# Fitting a minibinder to a HAD hydrolase family protein

The starting design is a 94-residue minibinder modelled against a HAD hydrolase family protein, or possibly one domain of it.

Target: MKKEDEKRIRELAAEAEFHQTQANEIRNQIIAFGDGENDIEMLLFAGISVAPKNAKENVKKIVKIVSDYTNDQSYISKFLKNYLFL

Starting binder: PRRRRRAPELLDAILRAAGDISVVEPVPLDDAVPEEIGPWYFRPDGRPLPLDEIPQVIEVDDLDVIALRLNNDRTAIPVLDSDGNPTLIILISN

The predicted pose of the binder on its target:
């Protein structure tokens, strides 16, 4: 393997590690709320994901927290009040 | 007085969490917060005031909450620390 190829491989590995570290830090800063199948990608990305009690089952399977409240019961405000300690 | 820091990482986080963004517009918190959240006010340290302790007329003049309406009907609400750095992003699908 050429010396230039070894350097490029190390640079790519360092770049990949940097992107992984940045992605983890961003995820830890996100709380996401959603109830539909179109929300699944967003909910999987967020470090904390919350779905209402009446969300679809495949959404509830992938979130970290299923609220005790439905969309009609202010589940987002109730979660934030408890989580942010208010 | 505290300085707000630009947060390119915050915008990048919003794009990765919400998908592609074509329009970003700052809006007042009352206009951007979904009905189930209700009005939120933030202290200068970035912590929200309790919903049941917010008087009907309250001035949180040291805190402007900028809600970012995203192209896919989602709203992002950054919570900033006293230095203006984001510590939490609340992402809501409408």

The binder's fourth strand pairs with the target's backbone from Gln29 to Phe33. Along it, binder Leu88, Ile90 and Leu91 meet mostly hydrophobic target side chains. From strand 3, binder Arg74 forms a salt bridge with target Asp39, hydrogen-bonds to the Asn38 backbone and rests against Met42.

All structures and outcomes here are model predictions, untested by experiment. Each mutant is compared with the parent sequence, the best design up to that point. Replacements are always in the binder.

## Around the edge of the interface

What does the loop replacement R47N do?

Result: The mutant is level with the parent sequence in silico and is set aside. The pose shifts, but neither side chain keeps steady contact with the target.

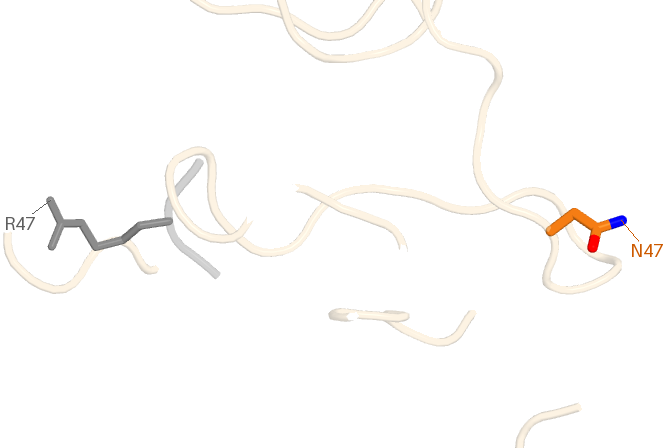
R47N with the old binder laid onto the new pose, the old side chain gray and the new orange; target residues, blue in close-ups, are too distant to appear. Dashes in these pictures mark polar contacts in a single prediction; a bond that most other predictions lack is treated as absent in the text.

How does D64T, in strand 2, fare?

Result: It outperforms in silico and becomes the parent sequence. A negative charge goes and the binder adopts a different pose. Neither residue steadily touches the target, so direct contacts do not explain the gain.

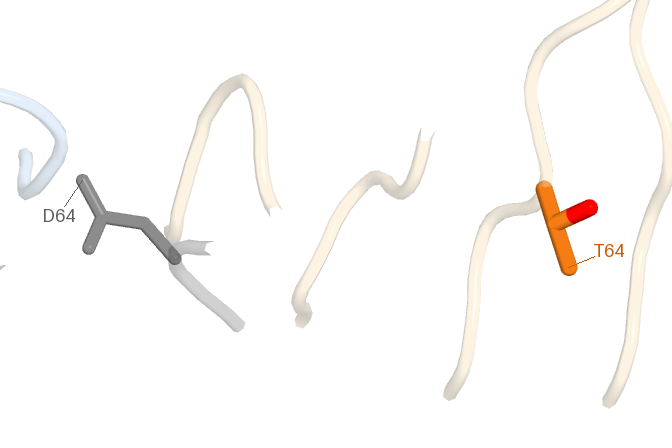
D64T with the old binder laid onto the new pose and no target residue near enough to draw.

What happens when A17Y in helix 1 is combined with the loop replacement P39E?

Result: The pair underperforms in silico. Neither original residue has a steady target contact in the parent sequence, and the mutant cannot be placed reliably. Added bulk or lost proline rigidity could be responsible.

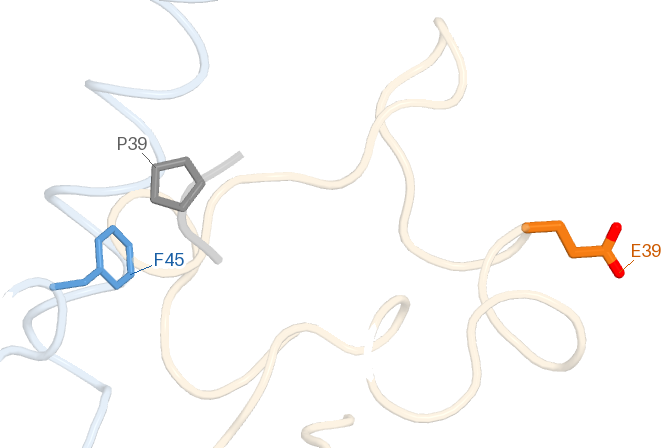
P39E, laid onto the earlier pose, with target Phe45.

## Strand 4 and the N-terminal segment

What follows from L88N, in strand 4?

Result: This mutant underperforms in silico. Leu88 lies against target Ile31, whereas with asparagine the pose becomes uncertain. A polar amide is probably a poor partner for that hydrocarbon surface.

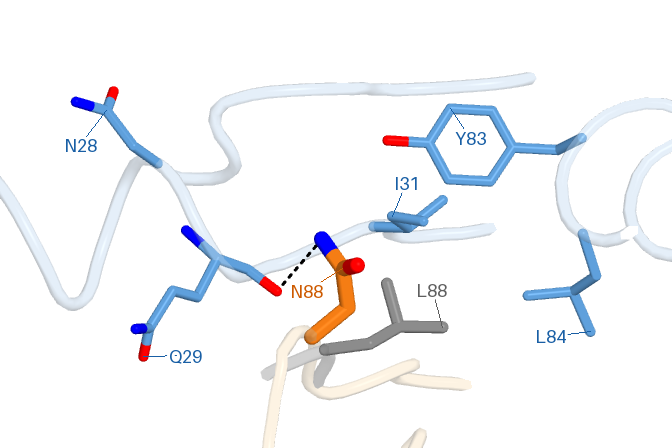
L88N with target Gln29, Ile31, Tyr83 and Leu84.

And from I92V, farther along the strand?

Result: Valine underperforms in silico. Ile92 touches target Ile76, and shortening it by one carbon leaves no dependable pose, suggesting that its reach matters.

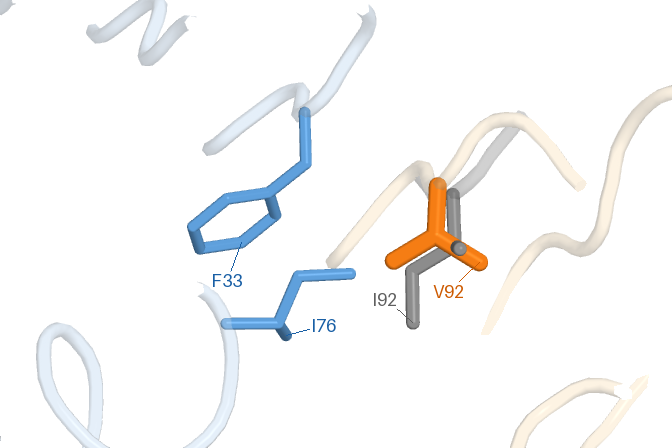
I92V with target Phe33 and Ile76.

How does A7I, in helix 1, compare?

Result: It roughly matches the parent sequence in silico and is not kept. Alanine has no steady contact, while isoleucine reaches target Leu84 and Phe85 in a shifted pose. New hydrophobic contact does not guarantee a gain.

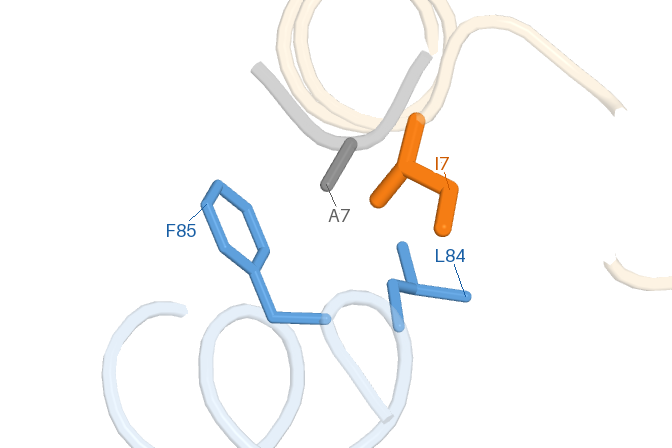
A7I with target Leu84 and Phe85.

What about L11I, one turn along?

Result: Again, little changes in silico, and the parent sequence stays. Leu11 only grazes target Leu84; isoleucine meets Lys81, Leu84 and Phe85. As the pose shifts, binder Pro86 gains a backbone hydrogen bond to target Gln29, and binder Ile90 trades target Leu80 for Ile31.

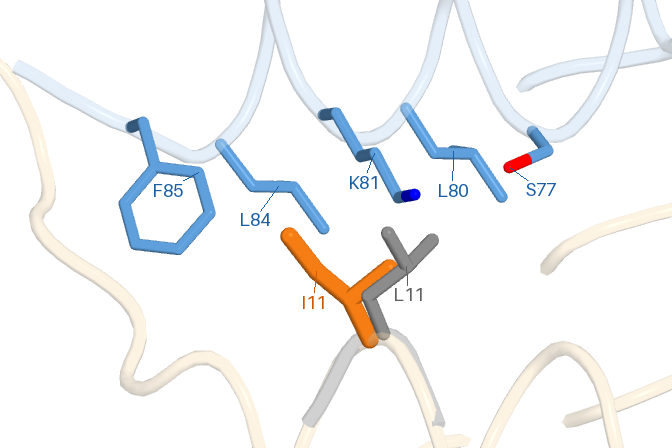
L11I with target Lys81, Leu84 and Phe85.

What do R3V and R4Y do together in the N-terminal loop?

Result: The mutant outperforms by a wide margin in silico, and both replacements carry forward. Neither arginine holds a steady contact, nor does Val3, but Tyr4 settles against target Leu84. In the shifted pose, binder Pro1 reaches target Tyr83, and binder Pro86 and Ile90 change contacts as they do with L11I. Less charge may suit this hydrophobic patch, though neither replacement can be credited alone.

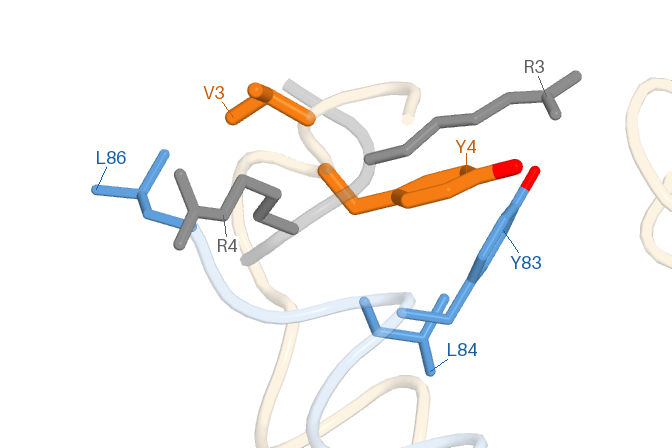
R3V and R4Y, the old binder laid onto the new pose, with target Tyr83, Leu84 and Leu86.

## The strands and an adjoining loop

How does V57I in strand 1 fare alongside R74K in strand 3?

Result: Together they underperform severely in silico. The pose differs, and position 57 loses its contact with target Ile9. Lys74 keeps target Met42 but lacks arginine's bonds to Asn38 and Asp39. Either replacement could contribute.

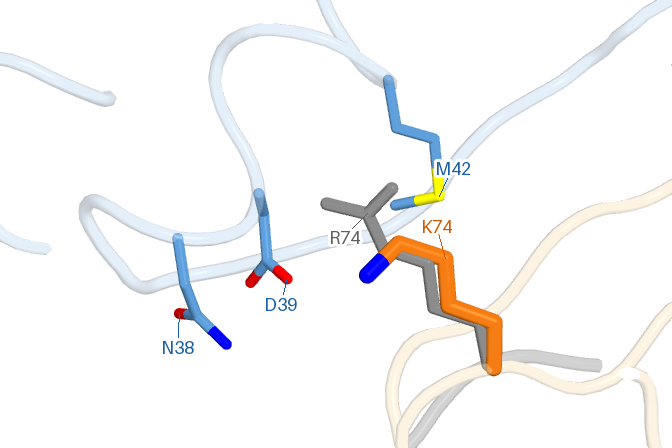
R74K with target Asn38, Asp39 and Met42.

What is the effect of I90V, in strand 4?

Result: It underperforms badly in silico. Ile90 spans target Ile31 and Phe33; valine, in a different pose, touches Phe33 and Leu80 instead. The shorter side chain may be unable to fill the same space.

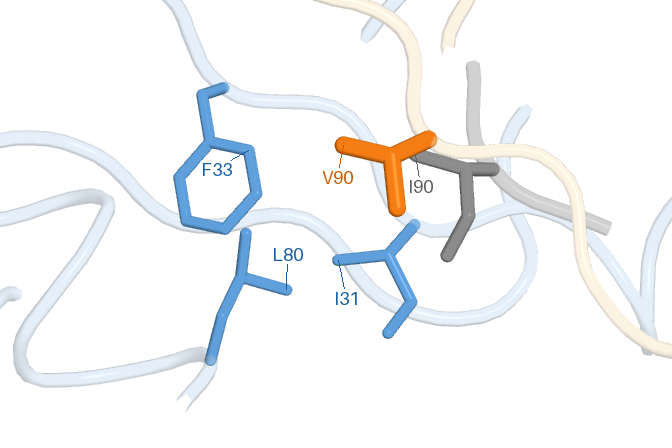
I90V with target Ile31, Phe33 and Leu80.

And of I89T, next door?

Result: Threonine outperforms in silico and joins the parent sequence. Like isoleucine, it touches target Ile30 and makes backbone hydrogen bonds with Gln29 and Ile31. The pose shifts and binder Pro86 loses its bond to Gln29, so the contacts offer no clear explanation. Threonine may help by being smaller and more polar while retaining the beta-carbon branching that favors strands.

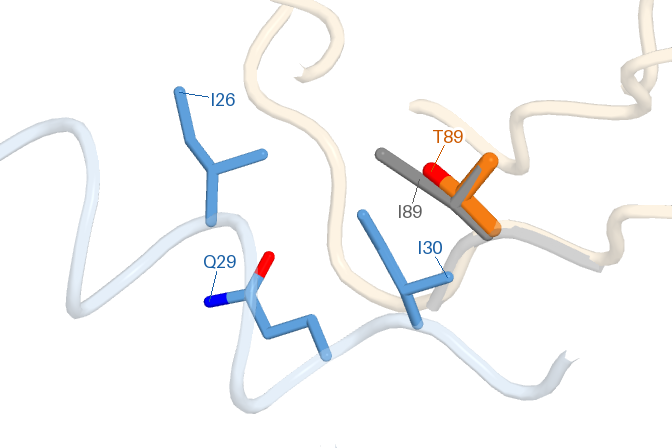
I89T with target Ile26, Gln29 and Ile30.

What happens with T89L at the same position?

Result: Leucine underperforms heavily in silico. Its own contacts match threonine's, but the pose shifts: binder Ile90 gains target Leu80, while binder Pro1 loses target Tyr83 and Phe85, and Val3 loses Phe85. Unlike isoleucine and threonine, leucine lacks beta branching, which may matter here.

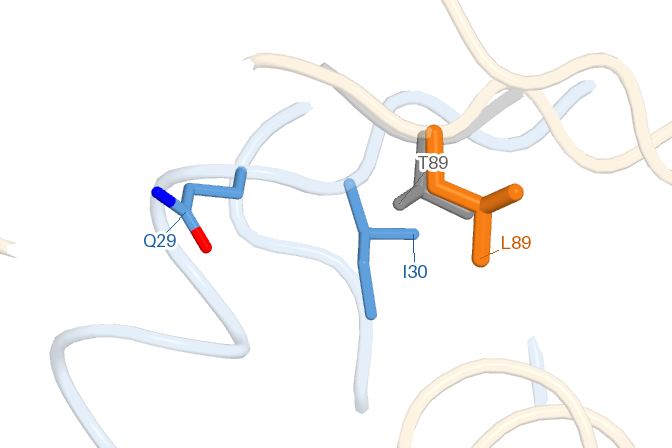
T89L with target Gln29 and Ile30.

How does P86I, in the loop before strand 4, perform?

Result: The mutant underperforms in silico. Both residues merely brush target Gln29. Target Phe85 exchanges binder Pro1 and Val3 for Ala7 and Pro8, and Ala7 moves from target Leu86 to Leu84 and Phe85. Proline may help set the loop's shape.

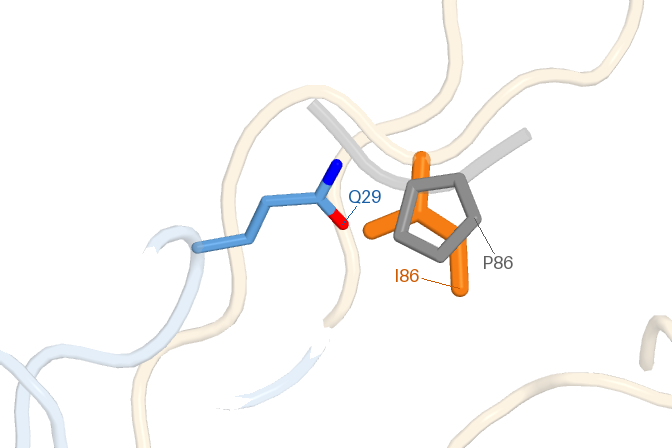
P86I with target Gln29.

## Helix 1, the strands and an outer loop

What does the charge reversal D12R do in helix 1?

Result: It underperforms in silico. Neither residue steadily contacts the target, yet the pose shifts and the N-terminal contacts rearrange as with P86I. The effect is presumably indirect.

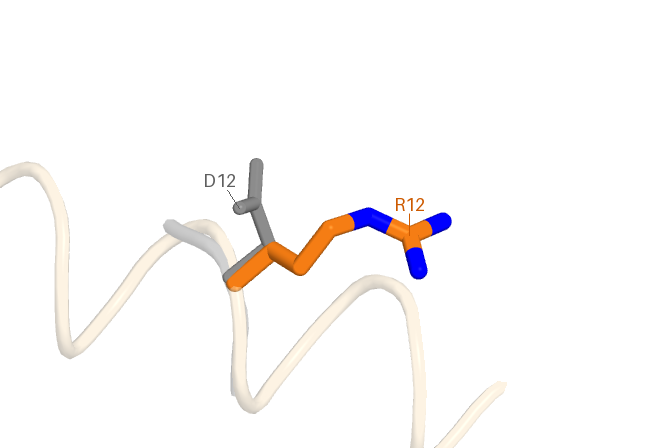
D12R with no target residue near enough to draw.

How do L11Y in helix 1 and L88D in strand 4 fare together?

Result: They underperform drastically in silico, and the model cannot settle on a pose. In the parent sequence, Leu11 nestles among target Leu80, Lys81, Leu84 and Leu86, and Leu88 meets Ile31 and Tyr83. A charge at 88 plausibly hurts, consistent with L88N, but crowding by tyrosine could too.

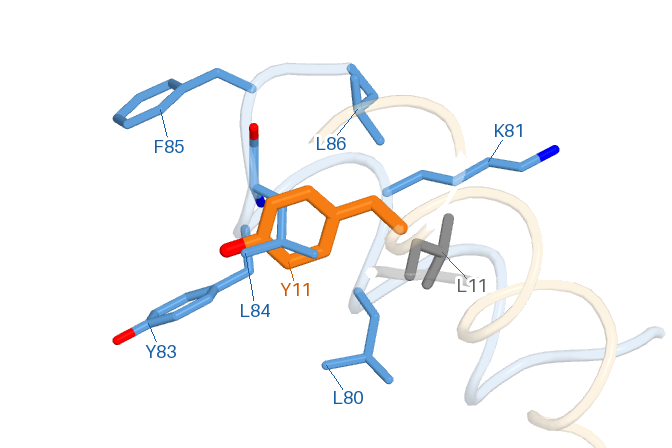
L11Y, laid onto the earlier pose, with target Leu80, Lys81, Leu84 and Leu86.

What comes of L91I, in strand 4?

Result: Isoleucine underperforms in silico. Both residues touch target Ile30, Ala32 and Met42 and pair with the Ile31 and Phe33 backbone. The unchanged contacts do not explain the loss; leucine's shape may simply fit better.

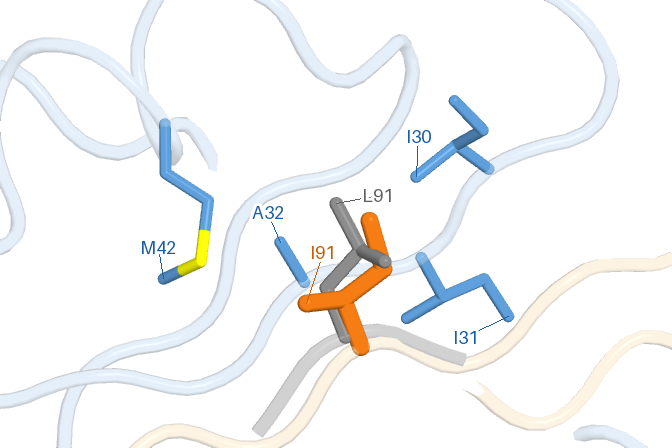
L91I with target Ile30, Ala32 and Met42.

What does R74K do on its own?

Result: It underperforms sharply in silico, leaving the pose unresolved. In this parent sequence, Arg74 bonds to the target's Asn38 backbone and leans on Met42. Lysine preserves the charge, so arginine's reach and flat, hydrogen-bonding guanidinium group probably matter.

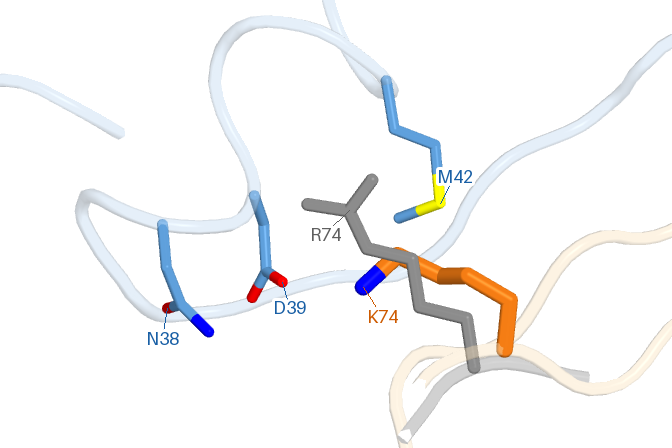
R74K with target Asn38, Asp39 and Met42.

How does the loop replacement D45A compare?

Result: The mutant is about even in silico and is not adopted. The pose shifts, with neither residue in steady contact with the target.

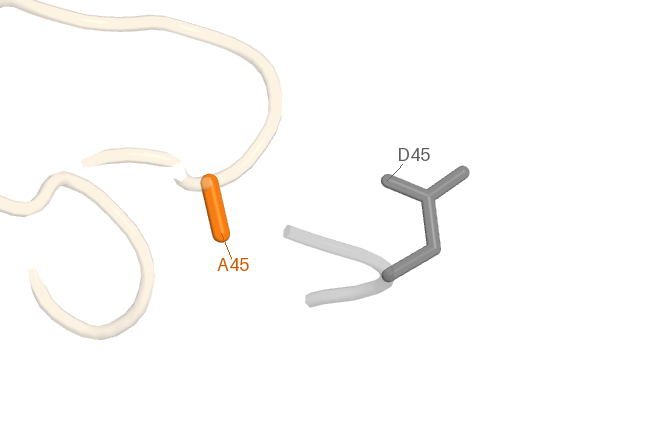
D45A with the old binder laid onto the new pose and no target residue near enough to draw.

## What the target asks of a binder

The best design carries R3V, R4Y, D64T and I89T. It far outperforms the start in silico, with a confidently predicted interface.

Final binder: PRVYRRAPELLDAILRAAGDISVVEPVPLDDAVPEEIGPWYFRPDGRPLPLDEIPQVIEVDDLTVIALRLNNDRTAIPVLDSDGNPTLTILISN

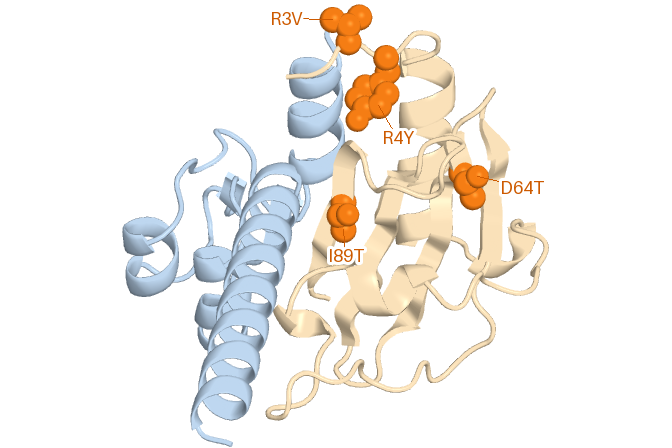
The final complex, target pale blue and binder pale orange, with side chains that differ from the start as orange spheres.

The predictions favor a binder strand paired with the target's Gln29 to Phe33 backbone and lined with closely fitted hydrophobic side chains: Leu88 against target Ile31 and Tyr83, Ile90 against Ile31 and Phe33, Leu91 against Ile30, Ala32 and Met42, and Ile92 against Ile76. At binder position 89, small, beta-branched threonine does best of those tried.

They also favor arginine at binder position 74, facing target Asn38 and Met42, and proline at 86. The target's hydrophobic C-terminal patch, from Leu80 to Leu86, is covered by the binder's Leu11 and an N-terminal segment that does better with Val3 and Tyr4 together than with two arginines.

The models argue against polar residues at binder position 88, valine at 90 or 92, leucine at 89, isoleucine at 91 and lysine at 74. Positions away from the target need care too: threonine is favored over aspartate at 64, and arginine is disfavored at 12.